A minibinder on the strand and helices of ParE

The binder covers a surface of the plasmid stabilization system protein ParE, from Pseudomonadota, made up of an N-terminal strand, two helices and the loop between them. The strand offers backbone hydrogen bonds, while the helices present nonpolar side chains bordered by charged ones. All structures and changes in binding described here are computed, and none is measured.

Target sequence: MMISIHPDAEQDLREAAEFYEREGSPLVAARFVREFRRLIELLAEHPHIGSPRARGRRGFSMNVFPYTLIYRATQDEIVVLVVKHDSRRPGHGSKRS

Starting binder, 75 residues: NNPYRFSIPVQRKAERGAEKLVEAYEKKHGKPADPFSVARAMVMAFFLFLPLSQAGMSADDTAKEIEKALEKAVE

This is the structural model for those sequences.
């Protein structure tokens, strides 16, 4: 299974890591990126575990952090489109392909 | 619109390399590495990994480049 991260989702991750370092500590930021990596591993093994969303997307919430991944899964690829804080509007990042 | 390729084997190798650097630092200096410095190095390694994987480097070469960058950051 090929895994790809949309450039805007990479920016979402940078903003989240910066937020957690600033508002928590470098330890919290490090845990955030580790939990993201763990979630990607899970999705690679179980691509359809996320809840269906509009336009063929799926959503899956992180366990420890209040963030949700929005992604597409095909037979051969997962593309992470959005990494958003759960308090954001459901349509955030909907224009990303 | 150029997605970053995310290789799980390369990411795991980079994480292992960073762990080895922390162990080497602690052995060389006879004391624990600063936990905040280690955490910052791990975050840096994560974000360095994304563009290097996109460049089509092998898992071993990518891990070596990240290991070099972490070695400088920990020093």

The binder's Tyr4 and Phe6 pair through their backbones with Ile5 and Ile3 of ParE. Its first helix runs past target Arg37 and Glu41, and its second lies across both target helices and their connecting loop. Each design is made from the template, the best sequence so far. Mutations always refer to the binder.

With Leu21Gly, computed binding goes up sharply. Neither leucine nor glycine at this position in the first helix keeps contact with ParE. Elsewhere, binder Arg5 gains a salt bridge to target Glu77, and Phe46 reaches target Arg37. Binder Val43 replaces Phe47 against target Val33, and binder Arg12 no longer sits near the like charge of Arg37. Removing the leucine may let the binder settle differently, an indirect effect. This design becomes the template.

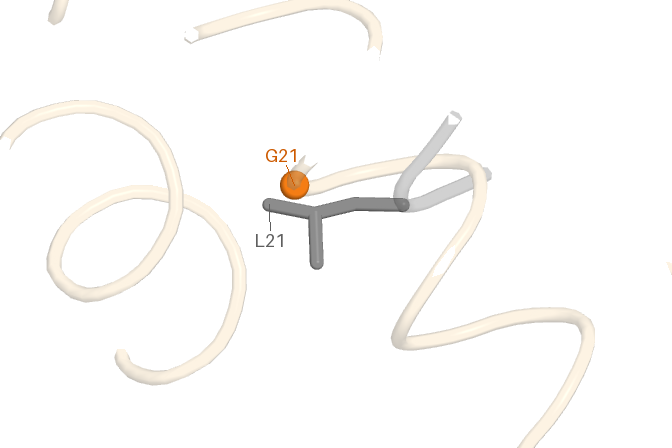
Leu21Gly is shown with the old side chain gray and the new residue orange; target residues, blue in close-ups, are too distant to appear here. Throughout, dashed lines are the polar contacts of just the one model drawn; only those that persist from model to model count as bonds in the text.

Glu15Gln with Phe47Ile gives a large predicted loss. In the first helix, position 15 trades its salt bridge with target Arg37 for a hydrogen bond. In the second, Phe47 spans ParE's Glu10, Leu13, Arg14 and Ala17, whereas isoleucine meets only Arg14. The shorter, branched side chain probably cannot cover this patch, although the effects of the two mutations are not separated. The template stays.

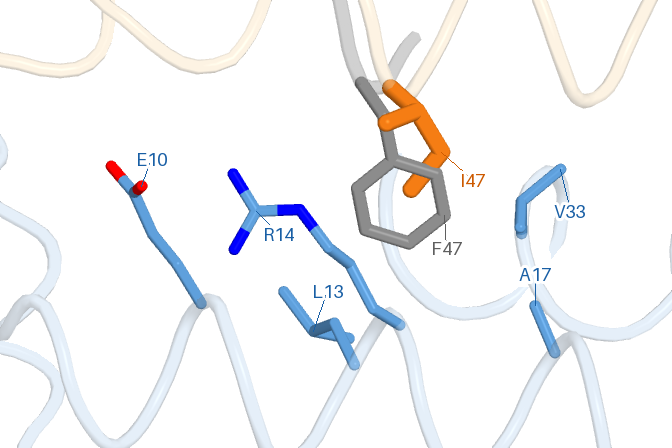
Phe47Ile is shown with target Glu10, Leu13, Arg14, Ala17 and Val33.

The design carrying Arg40Trp and Leu50Lys is predicted to bind far more weakly. In the template's second helix, Arg40 forms a salt bridge with target Glu21 and rests on Pro26, while Leu50 lies against target Glu10. Tryptophan cannot supply that charge pair, and lysine puts a charge in place of a nonpolar contact. The variant cannot be placed reliably on ParE, and either mutation could be responsible. Neither is kept.

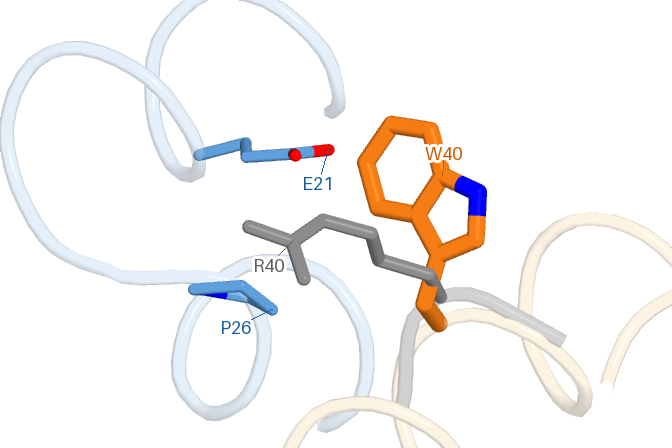
Arg40Trp is laid onto the earlier design's pose beside target Glu21 and Pro26.

When Tyr4Arg is combined with Ala39Leu, the modelled interface deteriorates severely. Tyr4 belongs to the paired strand and leans on target Glu10, and Ala39, in the second helix, fits against ParE's loop residues Pro26 and Leu27. Arginine might seem a good partner for a glutamate, but no dependable arrangement of the complex emerges to show such a pairing. Loss of the ring or crowding at the loop may be the cause, and both mutations are dropped.

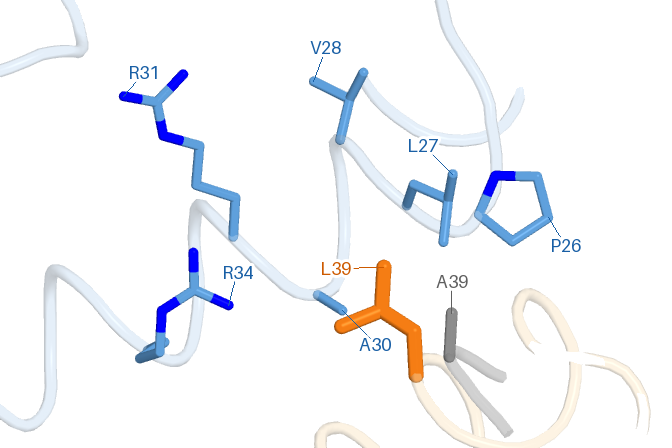
Ala39Leu is overlaid on the earlier design's pose among target residues including Pro26, Leu27 and Ala30.

Phe46Leu and Phe47Gln together make predicted binding much weaker. The template's Phe46 sits among ParE's Leu13, Val33, Phe36 and Arg37, next to the patch under Phe47. These neighbouring rings cover much of the nonpolar face of the target helices. Smaller or polar replacements would presumably leave it poorly filled, though the variant's position is too uncertain to tell. Both phenylalanines are retained.

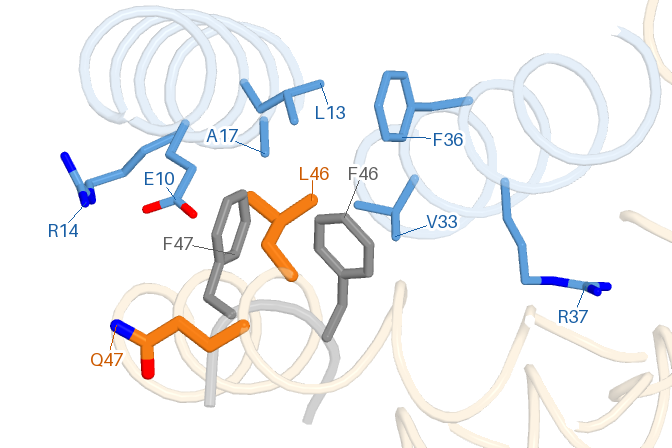
Phe46Leu and Phe47Gln appear with target residues including Leu13, Arg14, Val33 and Phe36.

With Phe46Leu alone, computed binding also goes down steeply. The binder again has no well-defined placement, so this mutation is damaging even with Phe47 intact, and it is not kept. Leucine is hydrophobic too, which suggests that the hollow between target Leu13, Val33 and Phe36 needs the reach and flat shape of a ring.

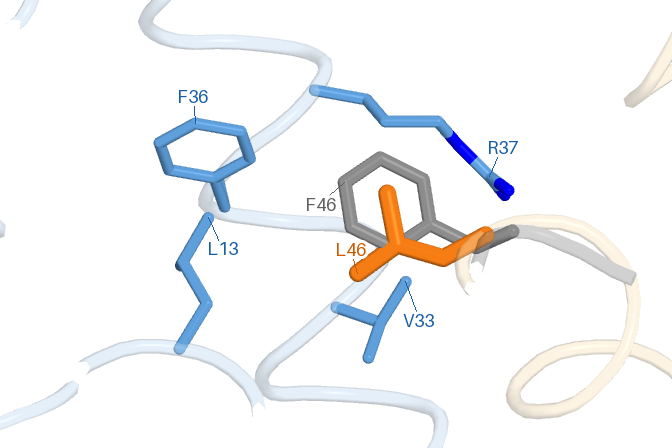
Phe46Leu is shown with target Leu13, Val33, Phe36 and Arg37.

Ser7Ala plus Arg12Met brings a large predicted loss. Ser7, in the loop after the binder's strand, only grazes target Met1 and Met2, and alanine makes no lasting contact. Arg12, in the first helix, forms a salt bridge with target Glu41, which methionine merely brushes. The bridge from binder Arg5 to target Glu77 also disappears. Lost charge pairing is a plausible explanation, but a role for the serine cannot be excluded. The template is unchanged.

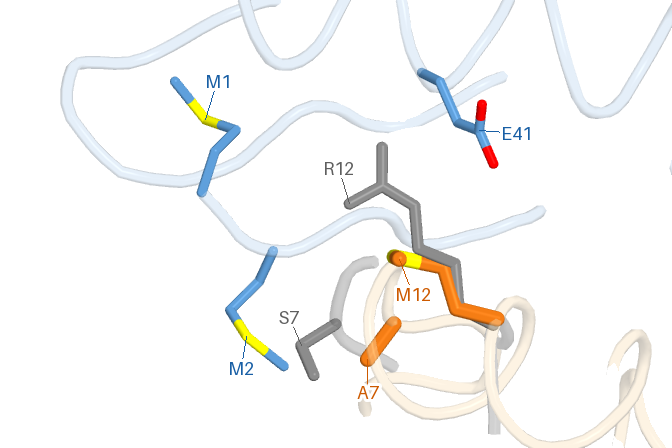
Ser7Ala and Arg12Met are shown with target Met1, Met2 and Glu41.

The design carrying Asn2Lys and Glu15Val is predicted to bind far more tightly. Position 2, in the N-terminal loop, makes only glancing contact with target Pro7 before and after. Val15 gives up the salt bridge with target Arg37 and lies against that residue instead. Arginine has a hydrocarbon stem beneath its charged tip, and covering it may be worth more than an exposed charge pair that competes with water. The gain cannot be assigned to either mutation alone, and both enter the template alongside Gly21.

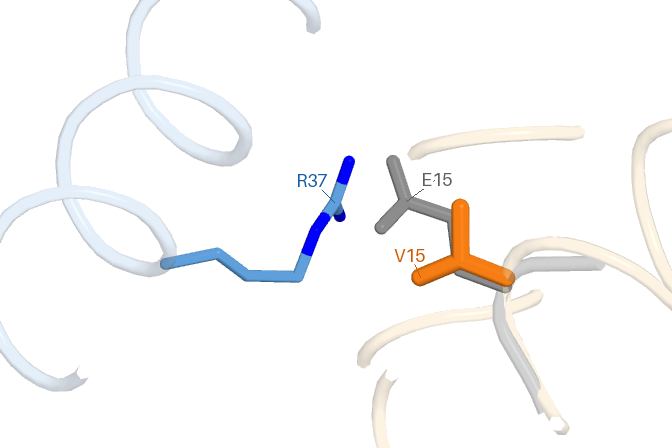
Glu15Val is shown beside target Arg37.

Under Phe6Met and Ala39Leu, predicted binding is much weaker. Besides pairing with the target strand, Phe6 sets its ring among ParE's Ile3, Ile5 and Ile40. Flexible methionine may fill this site less well, but the leucine facing the target loop could equally account for the result. No trustworthy structure is available to distinguish them, and neither is carried forward.

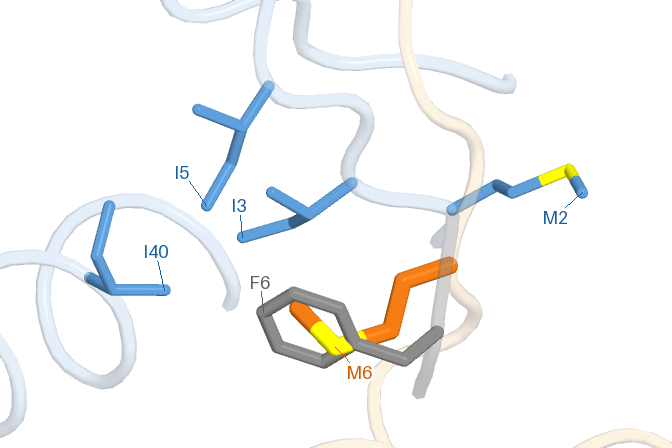
Phe6Met is shown with target Met2, Ile3, Ile5 and Ile40.

Gln11Met with Val15Lys leaves computed binding about the same. In the first helix, Gln11 touches target Arg37, and methionine extends that contact to Ile40 and Glu41. Lys15 still lies against Arg37 despite their like charges, perhaps using its own hydrocarbon stem. Both mutations may be neutral, or one may offset the other. The template keeps Gln11 and Val15.

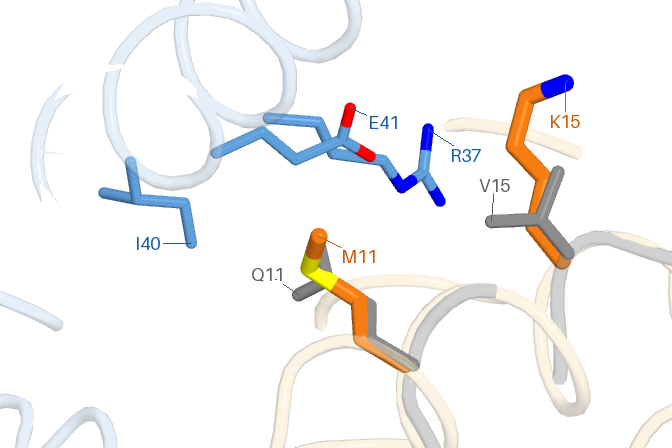
Gln11Met and Val15Lys appear with target Arg37, Ile40 and Glu41.

After Val15Gln, the modelled interface deteriorates markedly. Glutamine remains against target Arg37 and even adds a hydrogen bond to it, so the contacts alone do not explain the result. One possibility is that the bond fails to repay the cost of stripping water from the amide, a cost that valine avoids. Valine stays.

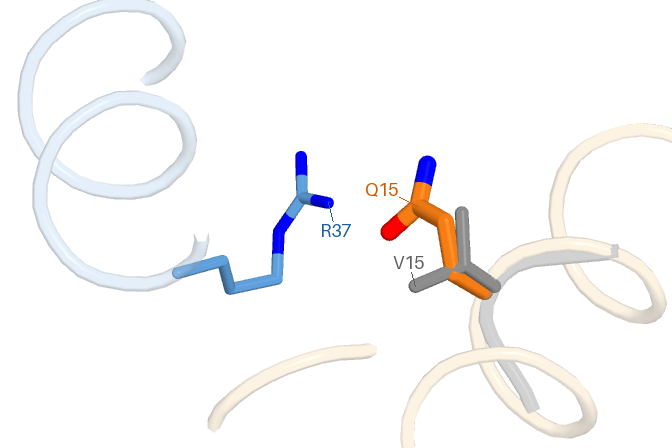
Val15Gln is shown beside target Arg37.

Ala39Leu by itself produces a large predicted loss. Alanine sits close against target Pro26 and Leu27, and with leucine the binder has no reliable placement. There is probably little room here beyond a methyl group, so Ala39 is retained. This mutation could suffice to explain both earlier designs that contain it, which leaves the individual effects of Tyr4Arg and Phe6Met unknown.

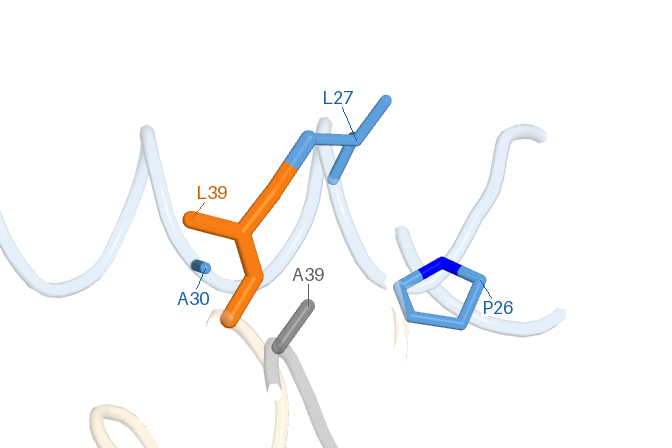
Ala39Leu is shown with target Pro26, Leu27 and Ala30.

With Arg5Trp and Phe47Gln, computed binding goes down a long way. From the binder's strand, Arg5 lies on target Met2 and pairs with Glu77. Tryptophan removes that charge, while glutamine replaces the ring over target Leu13 and Ala17 with a polar group. Either could matter, and the geometry of the complex is unresolved. Both mutations are set aside.

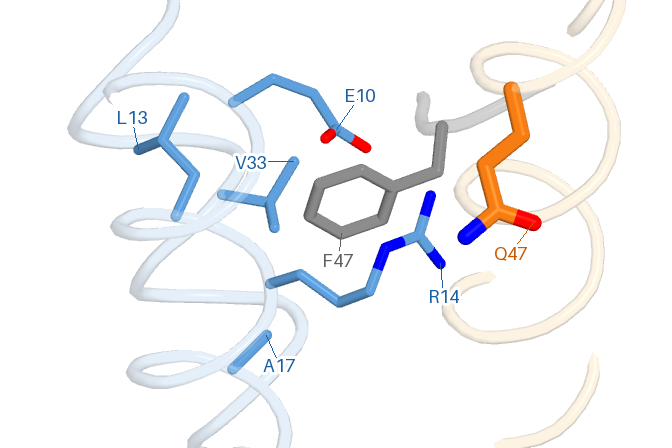
Phe47Gln is laid onto the earlier design's pose with target Glu10, Leu13, Arg14, Ala17 and Val33.

For Pro3Ser, predicted binding is weaker, by a clear though more moderate margin. Pro3, just before the binder's strand, lightly touches target Ser4, Ile5 and Pro7, and serine does the same while also brushing His6. These contacts explain little. Proline restricts the backbone and may help hold the adjoining strand ready for pairing. It remains in the template.

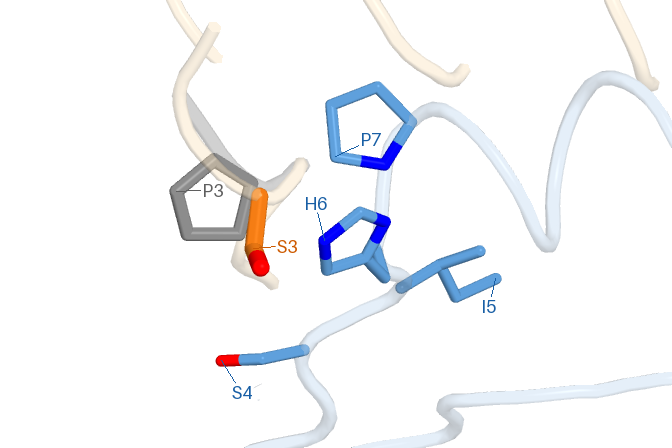
Pro3Ser is shown with target Ser4, Ile5, His6 and Pro7.

The Phe47Tyr design is predicted to bind much more weakly. Of the ParE patch formed by Glu10, Leu13, Arg14 and Ala17, tyrosine keeps only Arg14, as isoleucine does. The added hydroxyl probably lacks room or a hydrogen-bond partner and displaces the ring. An aromatic side chain is apparently not enough, and phenylalanine is kept.

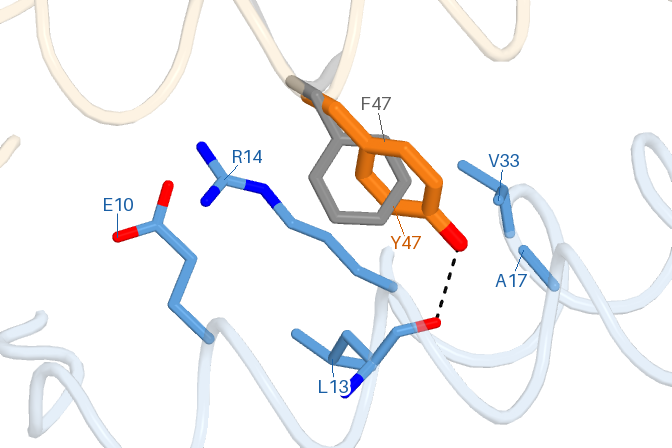
Phe47Tyr is shown with target Glu10, Leu13, Arg14 and Ala17.

Phe36Tyr, in the binder's second helix, causes a large predicted loss as well. Both rings rest on target Ser25, Pro26 and Leu27, so the contacts offer no clear reason. A penalty for partly burying the hydroxyl is possible. The template keeps its phenylalanine.

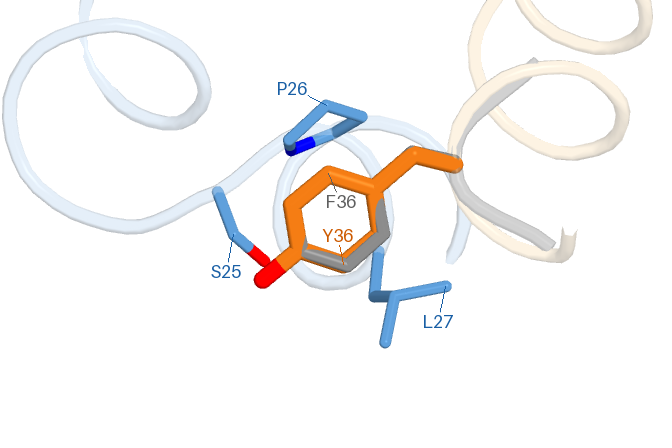
Phe36Tyr is shown with target Ser25, Pro26 and Leu27.

When Val15Pro accompanies Ala39Thr, the modelled interface deteriorates greatly. Proline lacks the backbone hydrogen that a helix needs and may distort the segment facing target Arg37. Threonine adds a branched, polar group against target Pro26 and Leu27, where leucine is also disfavoured. With the binder's placement uncertain and two mutations present, both explanations are tentative. Neither mutation is kept.

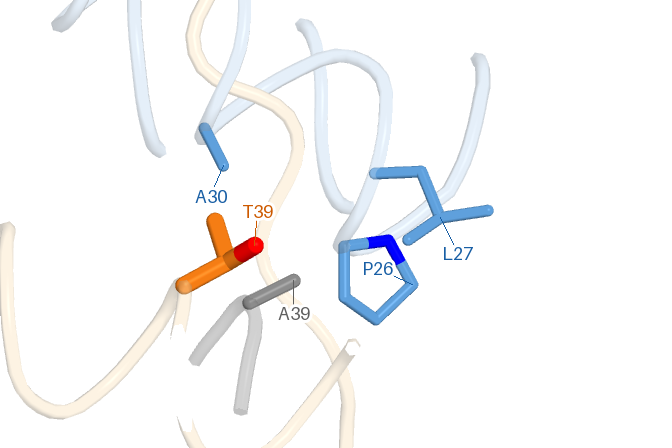
Ala39Thr is overlaid on the earlier design's pose beside target Pro26, Leu27 and Ala30.

The best design overall carries Asn2Lys, Glu15Val and Leu21Gly. Its interface is modelled with confidence, and its predicted binding is far stronger than that of the starting binder.

Final binder: NKPYRFSIPVQRKAVRGAEKGVEAYEKKHGKPADPFSVARAMVMAFFLFLPLSQAGMSADDTAKEIEKALEKAVE

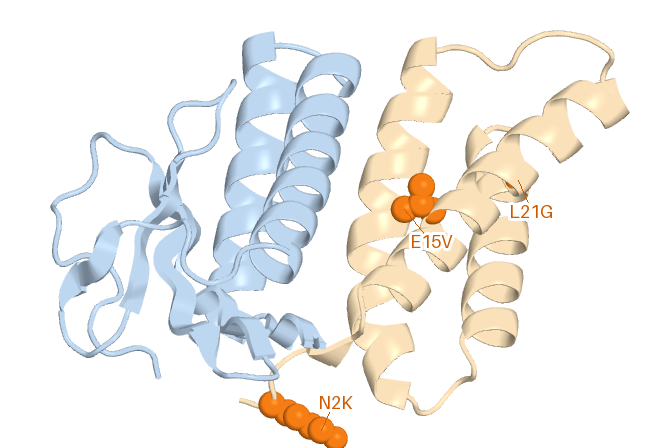
The whole final complex is shown with ParE pale blue, the binder pale orange and the side chains that differ from the start as orange spheres.

The predictions favour a binder that pairs with ParE's strand and closely covers the nonpolar face of its helices. In the binder, Tyr4 and Phe6 supply the pairing, with proline preferred over serine just before them. The clearest side-chain preferences are for phenylalanine at positions 46 and 47 over the target helices, and for phenylalanine at 36 and a small alanine at 39 against the target loop. Binder Val43 and Leu50 complete this surface. Around it, the binder's Arg5, Arg12 and Arg40 meet target Glu77, Glu41 and Glu21 respectively, although none of these arginines is mutated alone. Valine suits position 15 beside target Arg37, with lysine tolerated in the company of Met11, and glycine is favoured over leucine at binder position 21, away from the interface.

The predictions disfavour extra bulk at binder position 39, a smaller side chain at 46, a ring hydroxyl at 36 or 47, and glutamine at 15. On this surface, a close nonpolar fit appears to do more for computed binding than an added polar group.